The target is the PCF11 protein of Saccharomyces cerevisiae.

Target sequence: MDHDTEVIVKDFNSILEELTFNSRPIITTLTKLAEENISCAQYFVDAIESRIEKCMPKQKLYAFYALDSICKNVGSPYTIYFSRNLFNLYKRTYLLVDNTTRTKLINMFKLWLNPNDTGLPLFEGSALEKIEQFLIKASAAALE

Starting nanobody, numbered sequentially along the chain: EVQLVESGGGLVQAGGSLRLSCVASGIPISSMFLAWYRQPPGNERDWVATIIKGKATYADSVKGRFTVSRDNAKNTLYLQMNSLEPEDTATYYCWDIRRGIWGQGTLVTVSS

Here is the predicted structure of the unmutated complex.
């Protein structure tokens, strides 16, 4: 990784660490950095995935909002790169968070299936199918 | 108590320039995460620019025309607005991202 890339990725991570509440300016800043620095896309995806896994349960949703914003507003290659681990990240997060947060994750997932602009799903279909089947099973287990 | 006070708004002709100020009190501006927003007449507040840990980012509509800077000695954030257009007419607000504190706003009117 060259020096310019290291600085950009360090700045992205530093700003991502400040996403401890639902902050539109922080999410917009992260989204603009992602848009302006496509050559760093895999590093930014890794940063957000690491944040989702390592941050406190009540902050995980905000990192998902950053993922959502980048994928909706920038698109490729982020939609492709995030699709690779999306199911595992979503499932692990869902299992760790409270019911209020789970409801918001479900609502975000529903929007991924049926985006307003194109009629195409936001992410690769196999990832979305896995999430859907997981949620069906999770709902059936809660009824027992 | 943290406070933000904007100033420097006024009437300017299209193509002109204007510099807005946001004076912070209560804490050093160097420790703040700040954004500029604007509210055009009859519309919602729109994001203009953000400065977080020295990194400035801009809305597409103002990129290349607007510049954010800070003067730590004066505890002041600036918005330099060049090549102003009538669509830039709005009340401009400075916003403390971490504390959720808004300034009172300063009106910018760009005439054709």
């Amino acid at each position: 990784m060259d020096h310019d890339t290291e600085v950009i990725v360090k700045d992205f991570n530093s700003i991502l660490e400040e996403l401890t509440f639902n902050s539109r300016p922080i999410i917009t800043t992260l989204t603009k950095l992602a848009e302006e620095n496509i050559s760093c896309a895999q590093y930014f995806v890794d940063a957000i995935e690491s944040r989702i896994e390592k941050c406190m349960p009540k902050q995980k949703l905000y990192a998902f909002y950053a993922l959502d914003s980048i994928c909706k507003n920038v698109g490729s290659p982020y939609t492709i790169y995030f699709s690779r681990n999306l199911f595992n990240l979503y499932k692990r997060t869902y299992l760790l968070v409270d019911n209020t947060t789970r409801t918001k994750l479900i609502n975000m997932f529903k929007l991924w299936l049926n985006p307003n602009d194109t009629g195409l799903p936001l992410f690769e279909g196999s990832a979305l199918e896995k999430i859907e089947q997981f949620l069906i099973k999770a709902s059936a287990a809660a009824l027992e | 108590e943290v406070q933000l006070v904007e100033s420097g708004g006024g009437l300017v002709q299209a193509g002109g320039s204007l510099r807005l100020s946001c004076v912070a009190s209560g804490i050093p501006i160097s420790s703040m995460f700040l954004a500029w927003y604007r509210q055009p007449p009859g519309n919602e507040r729109d994001w203009v620019a953000t400065i977080i840990k020295g990194k400035a980012t801009y809305a597409d509509s103002v990129k290349g025309r607007f510049t954010v800077s800070r003067d730590n000695a004066k505890n002041t954030l600036y918005l330099q607005m060049n090549s102003l257009e009538p669509e830039d007419t709005a009340t401009y607000y400075c916003w403390d991202i971490r504390r959720g504190i808004w300034g009172q706003g300063t009106l910018v009117t760009v005439s054709s």

All structures and binding outcomes here are computed predictions, and none has been measured in an experiment.

Round 1. What verdict describes the effect on binding of mutating the binder's Phe33 to Tyr and Tyr58 to Leu?

Prediction: Decline, and a large one. In the starting design, Phe33 in CDR1 rests against target Glu18, while Tyr58 in CDR2 only grazes target Lys32. The variant has no reliable pose, so neither the added hydroxyl nor the lost ring can be singled out.

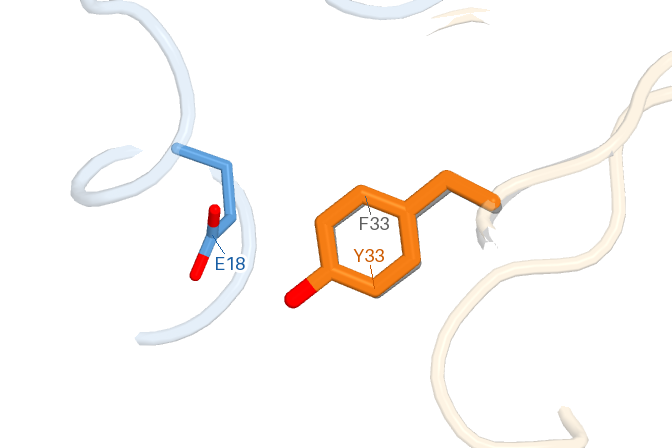
Phe33 to Tyr near target Glu18, overlaid on the earlier pose, with the old side chain gray, the new one orange and target residues blue. Dashes in these pictures mark polar contacts in a single prediction; a bond that most other predictions lack is treated as absent in the text.

Round 2. Does mutating Phe33 to Tyr, Ile52 to Thr and Lys53 to Asn leave the binder's affinity intact?

Prediction: No, affinity drops sharply, and the binder cannot be placed with confidence. In CDR2, Ile52 lies against target Ile15 and Ile26, and Lys53 hydrogen-bonds to target Ser14 and forms a salt bridge with Glu18. Smaller, neutral polar residues plausibly sacrifice both hydrophobic contact and charge pairing, though Tyr33 may also contribute.

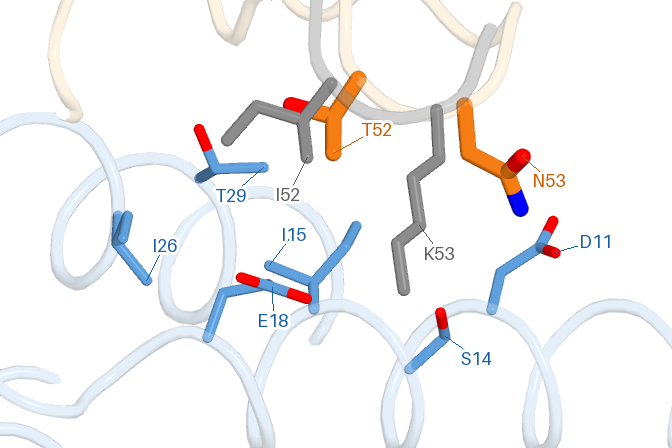
Lys53 to Asn and Ile52 to Thr, overlaid on the earlier pose near target Ser14, Ile15, Glu18 and Ile26.

Round 3. Does Phe33 to Trp raise, lower or preserve binding?

Prediction: Lowers it greatly. This mutation alone leaves the complex without a dependable pose. The space that Phe33 fills beside target Glu18 may be too tight for a double ring.

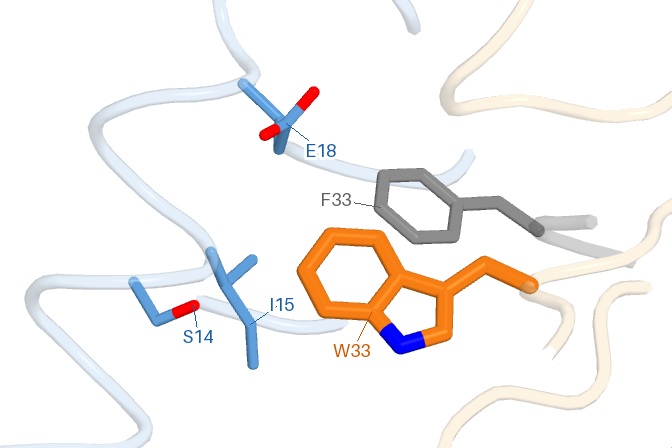
Phe33 to Trp beside target Ser14, Ile15 and Glu18.

Round 4. Would Phe33 to Lys, Ile52 to Tyr and Trp95 to Phe hurt the binder's grip?

Prediction: Yes, they would weaken it severely. Lysine could in principle pair with target Glu18, but it gives up the flat surface of Phe33. Phenylalanine offers less area than Trp95, which covers target Pro25 from CDR3. No convincing pose emerges, and the three effects cannot be separated.

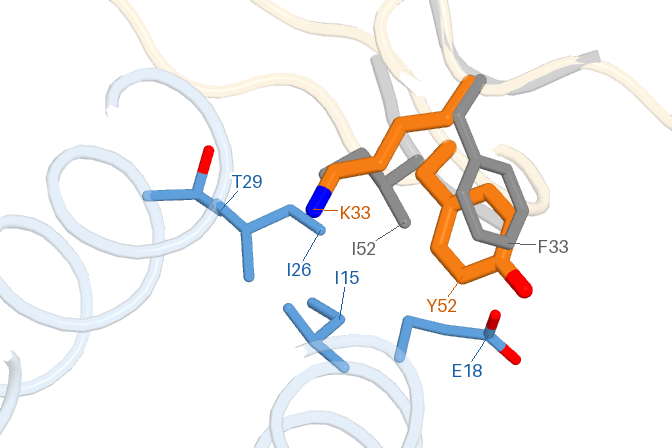
Phe33 to Lys and Ile52 to Tyr, overlaid on the earlier pose near target Ile15, Glu18, Ile26 and Thr29.

Round 5. If Ile52 to Tyr were the only difference from the best design so far, would binding stay the same?

Prediction: No, it would increase greatly. Where isoleucine touches target Ile15 and Ile26, tyrosine lies along Ser14, Ile15 and Glu18, hydrogen-bonding to the Ser14 backbone and to Glu18. The binder's Lys53 loses its bonds to those residues, but its Phe33 reaches target Ile26 and its Thr50 hydrogen-bonds to target Thr29. A ring with a polar tip seems to suit this partly hydrophobic, partly polar patch. Tyr52 is carried forward.

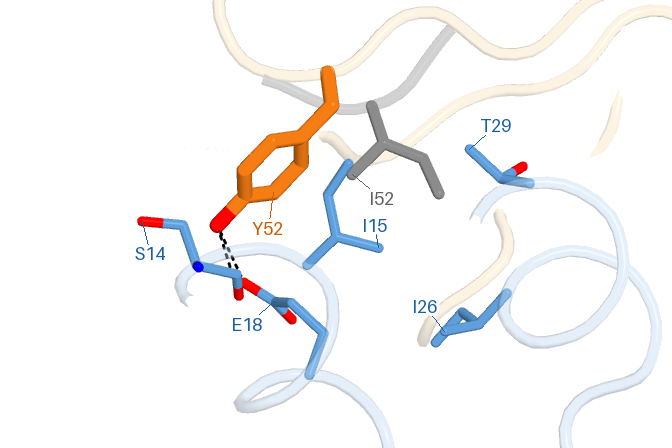
Ile52 to Tyr among target Ser14, Ile15, Glu18, Ile26 and Thr29.

Round 6. What do Phe33 to Leu, Thr50 to Asn and Ile97 to Leu do to binding?

Prediction: Decline, a steep one, with no trustworthy pose. Phe33 touches target Glu18 and Ile26, Thr50 bonds to target Thr29, and Ile97 in CDR3 sits on target Pro25 and Ile26. The replacements keep the broad hydrophobic or polar character of each position, which suggests that shape matters too.

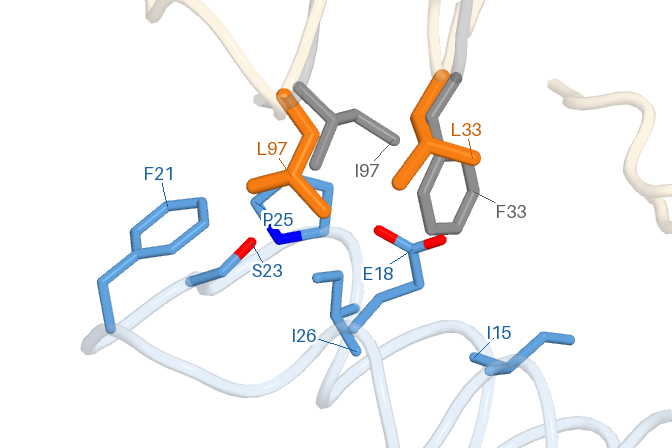
Ile97 to Leu and Phe33 to Leu, overlaid on the earlier pose near target Glu18, Pro25 and Ile26.

Round 7. Is affinity left intact by Lys53 to Tyr and Gly100 to Gln?

Prediction: No, it falls a long way. In the best design so far, Lys53 only brushes target Ser14, and Gly100 in CDR3 has no lasting contact. These sparse contacts do not explain why the variant fails to settle into a pose.

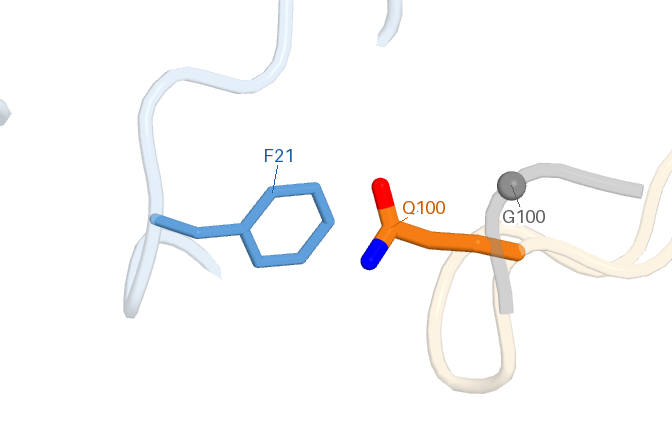
Gly100 to Gln near target Phe21.

Round 8. Do Tyr52 to Ile, Lys55 to Tyr and Gly100 to Gln together raise, lower or preserve binding?

Prediction: They raise it. The pose shifts, and the restored Ile52 trades tyrosine's hydrogen bonds for contact with target Ile15, Ile26 and Thr29. In CDR2, Tyr55 replaces lysine's salt bridge to target Asp11 with a hydrogen bond and also lies against target Ile15 and Leu33. Gln100 reaches target Phe21.

Elsewhere, the binder's Phe33 moves from target Ile26 to Ile15, Ala35 meets target Pro25, Trp47 exchanges target Lys32 for Arg24, and Thr50 loses its hydrogen bond. Wider hydrophobic coverage may explain the gain, but no single mutation can claim it. All three are carried forward.

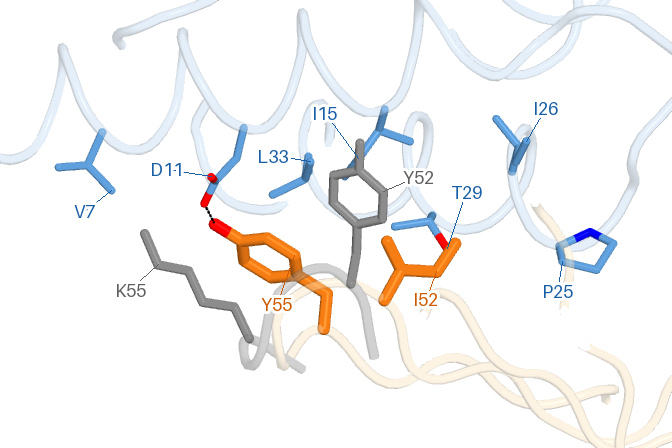
Tyr52 to Ile and Lys55 to Tyr with target Asp11, Ile15, Ile26, Thr29 and Leu33.

Round 9. Would Tyr55 to Asp and Thr57 to Leu loosen the binder's hold?

Prediction: Yes, drastically, leaving no credible pose. Aspartate removes the ring covering target Ile15 and Leu33 and may be repelled by target Asp11. Thr57 in CDR2 touches target Lys32 and hydrogen-bonds to Thr28, a bond that leucine's side chain cannot make. Either mutation could be responsible.

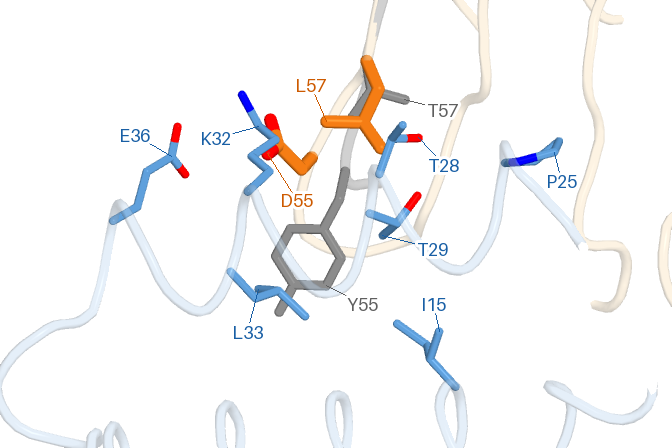
Thr57 to Leu and Tyr55 to Asp, overlaid on the earlier pose near target Ile15, Thr28, Lys32 and Leu33.

Round 10. If only Ala56 to His and Ile97 to Tyr set a variant apart from the best design so far, would binding be unchanged?

Prediction: No, it would decrease. His56 keeps alanine's backbone hydrogen bond to target Lys32. Tyr97 retains target Ile26 but leaves Pro25, reaching Glu18, Phe21 and Ser23 and bonding to the Glu18 backbone. The binder's Phe33 also slips from target Ile15 to Ile26. The large ring may disturb the fit despite its added contacts, although His56 is not ruled out.

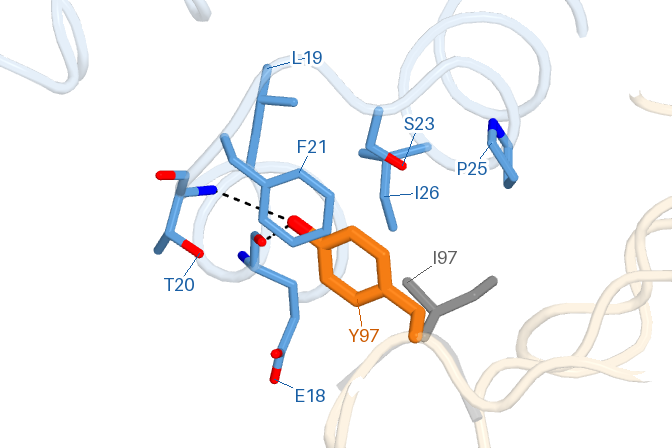
Ile97 to Tyr with target Glu18, Phe21, Ser23, Pro25 and Ile26.

Round 11. Is binding raised, lowered or preserved by Lys53 to Tyr?

Prediction: Preserved, more or less. Lys53 now rests on target Asp11 and Ile15 without a salt bridge, and tyrosine keeps those contacts while adding Ser14. The positive charge therefore seems dispensable in this pose. Both mutations from round 7 are tolerated here, so their effect apparently depends on the surrounding design. Lys53 stays.

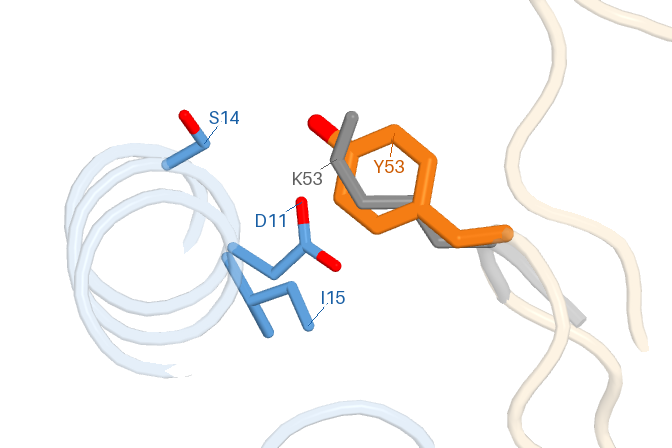
Lys53 to Tyr beside target Asp11, Ser14 and Ile15.

Round 12. Would the binder's grip suffer from Phe33 to Asn, Ala35 to Leu and Arg98 to Tyr?

Prediction: Yes, it would be much weaker. Asn33 loses target Ile15 and scarcely reaches Glu18. In CDR3, Tyr98 replaces arginine's salt bridge to target Glu18 with a hydrogen bond. Leu35 in CDR1 still touches target Pro25, but the binder's Tyr37 and Ile97 no longer do, perhaps crowded out. Poorer hydrophobic packing is a plausible cause, though no mutation is isolated.

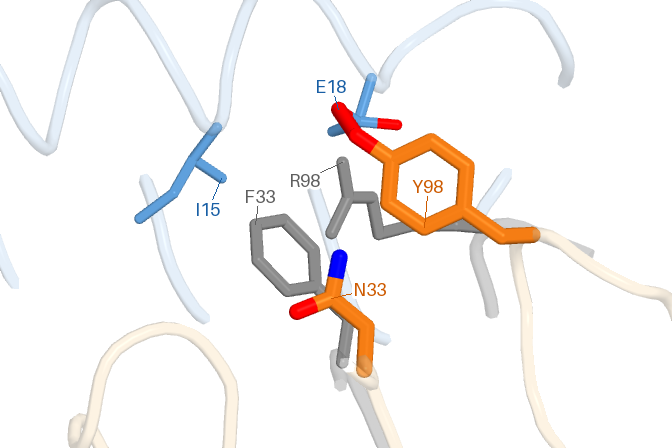
Arg98 to Tyr and Phe33 to Asn near target Ile15 and Glu18.

Round 13. Were Ile97 to Val and Arg98 to Lys the only differences from the best design so far, would binding remain the same?

Prediction: No, it would increase. Val97 covers target Pro25 and Ile26 just as isoleucine does. Lys98 stays against target Glu18, though without arginine's salt bridge. Slimmer side chains may let CDR3 seat more comfortably, but the contacts themselves do not account for the gain. Both mutations are carried forward.

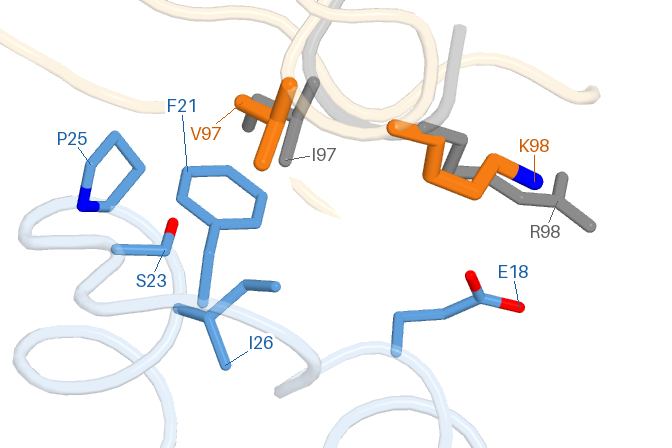
Ile97 to Val and Arg98 to Lys with target Glu18, Pro25 and Ile26.

Round 14. Which verdict sums up the effect of Thr50 to Gly, Thr57 to Ser and Gln100 to Val on binding?

Prediction: Decline, by a wide margin. Gly50 gives up threonine's contact with target Pro25, and Val100 gives up glutamine's contact with target Phe21. Ser57 still touches target Thr28, but moves its hydrogen bond to Thr29 and loses Lys32. Each replacement is smaller, so together they probably leave the interface underfilled.

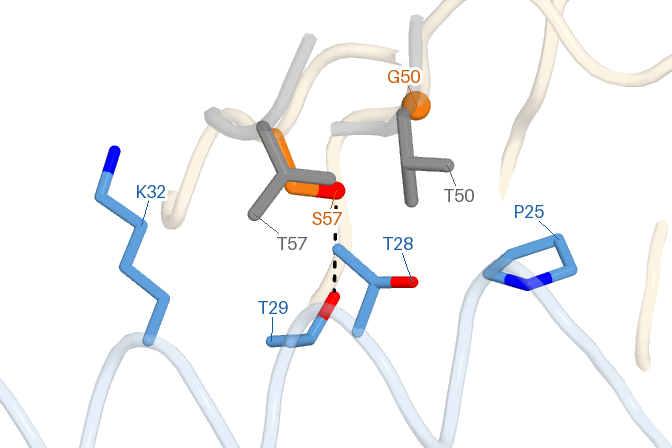
Thr57 to Ser and Thr50 to Gly near target Pro25, Thr28, Thr29 and Lys32.

Round 15. Does Tyr55 to His leave affinity intact?

Prediction: Yes, it is essentially intact. Histidine keeps the hydrogen bond to target Asp11 and the contact with Leu33, while losing Ile15. A smaller ring that can still hydrogen-bond appears sufficient. Tyr55 stays.

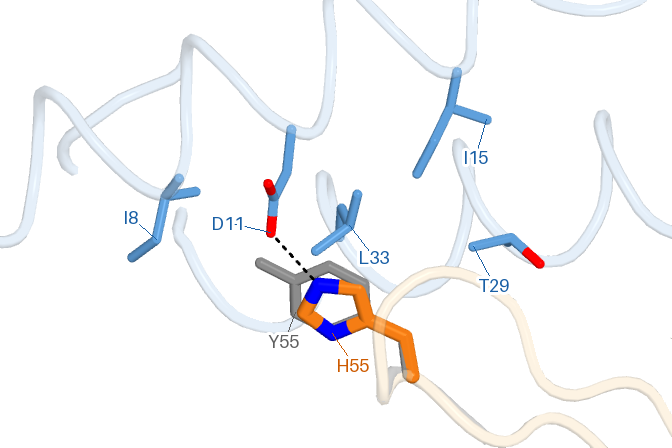
Tyr55 to His with target Asp11, Ile15 and Leu33.

The best design overall comes from round 13 and is predicted to bind far better than the start, with a confidently modelled interface. Its net mutations are Lys55 to Tyr, Ile97 to Val, Arg98 to Lys and Gly100 to Gln.

Final sequence: EVQLVESGGGLVQAGGSLRLSCVASGIPISSMFLAWYRQPPGNERDWVATIIKGYATYADSVKGRFTVSRDNAKNTLYLQMNSLEPEDTATYYCWDVKRQIWGQGTLVTVSS

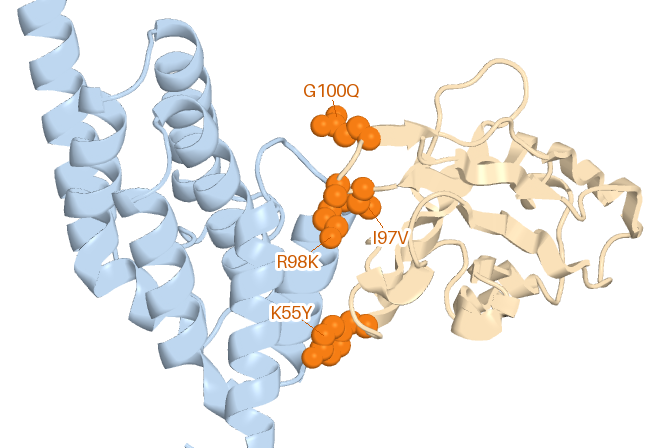
The whole final complex, with the target pale blue, the binder pale orange and side chains that differ from the start as orange spheres.

The predictions favor a binder that closely covers the target's hydrophobic Ile15, Pro25 and Ile26. The binder's Phe33 and Ile52 cover Ile15, and its Ile52 and compact Val97 cover Ile26. Val97 also joins the binder's Ala35, Tyr37, Trp47 and Thr50 around Pro25. Tyrosine at binder position 52 is favored in the starting design, so the choice there may depend on the pose.

Around this core, the predictions favor a hydrogen-bonding ring, Tyr or His, at binder position 55 for target Asp11 and Leu33. They also favor keeping Thr57 against target Thr28, Lys98 against target Glu18 and Gln100 against target Phe21. Binder position 53 accepts Lys or Tyr in the final pose, and a salt bridge to target Glu18 appears unnecessary.

Above all, the predictions argue against replacing the binder's Phe33: every variant that does so fares far worse, though only Trp is tried alone. On the weaker evidence of combined mutations, they also disfavor an acid at binder position 55, extra bulk at 35 or 97, and shrinking 50, 57 and 100 together.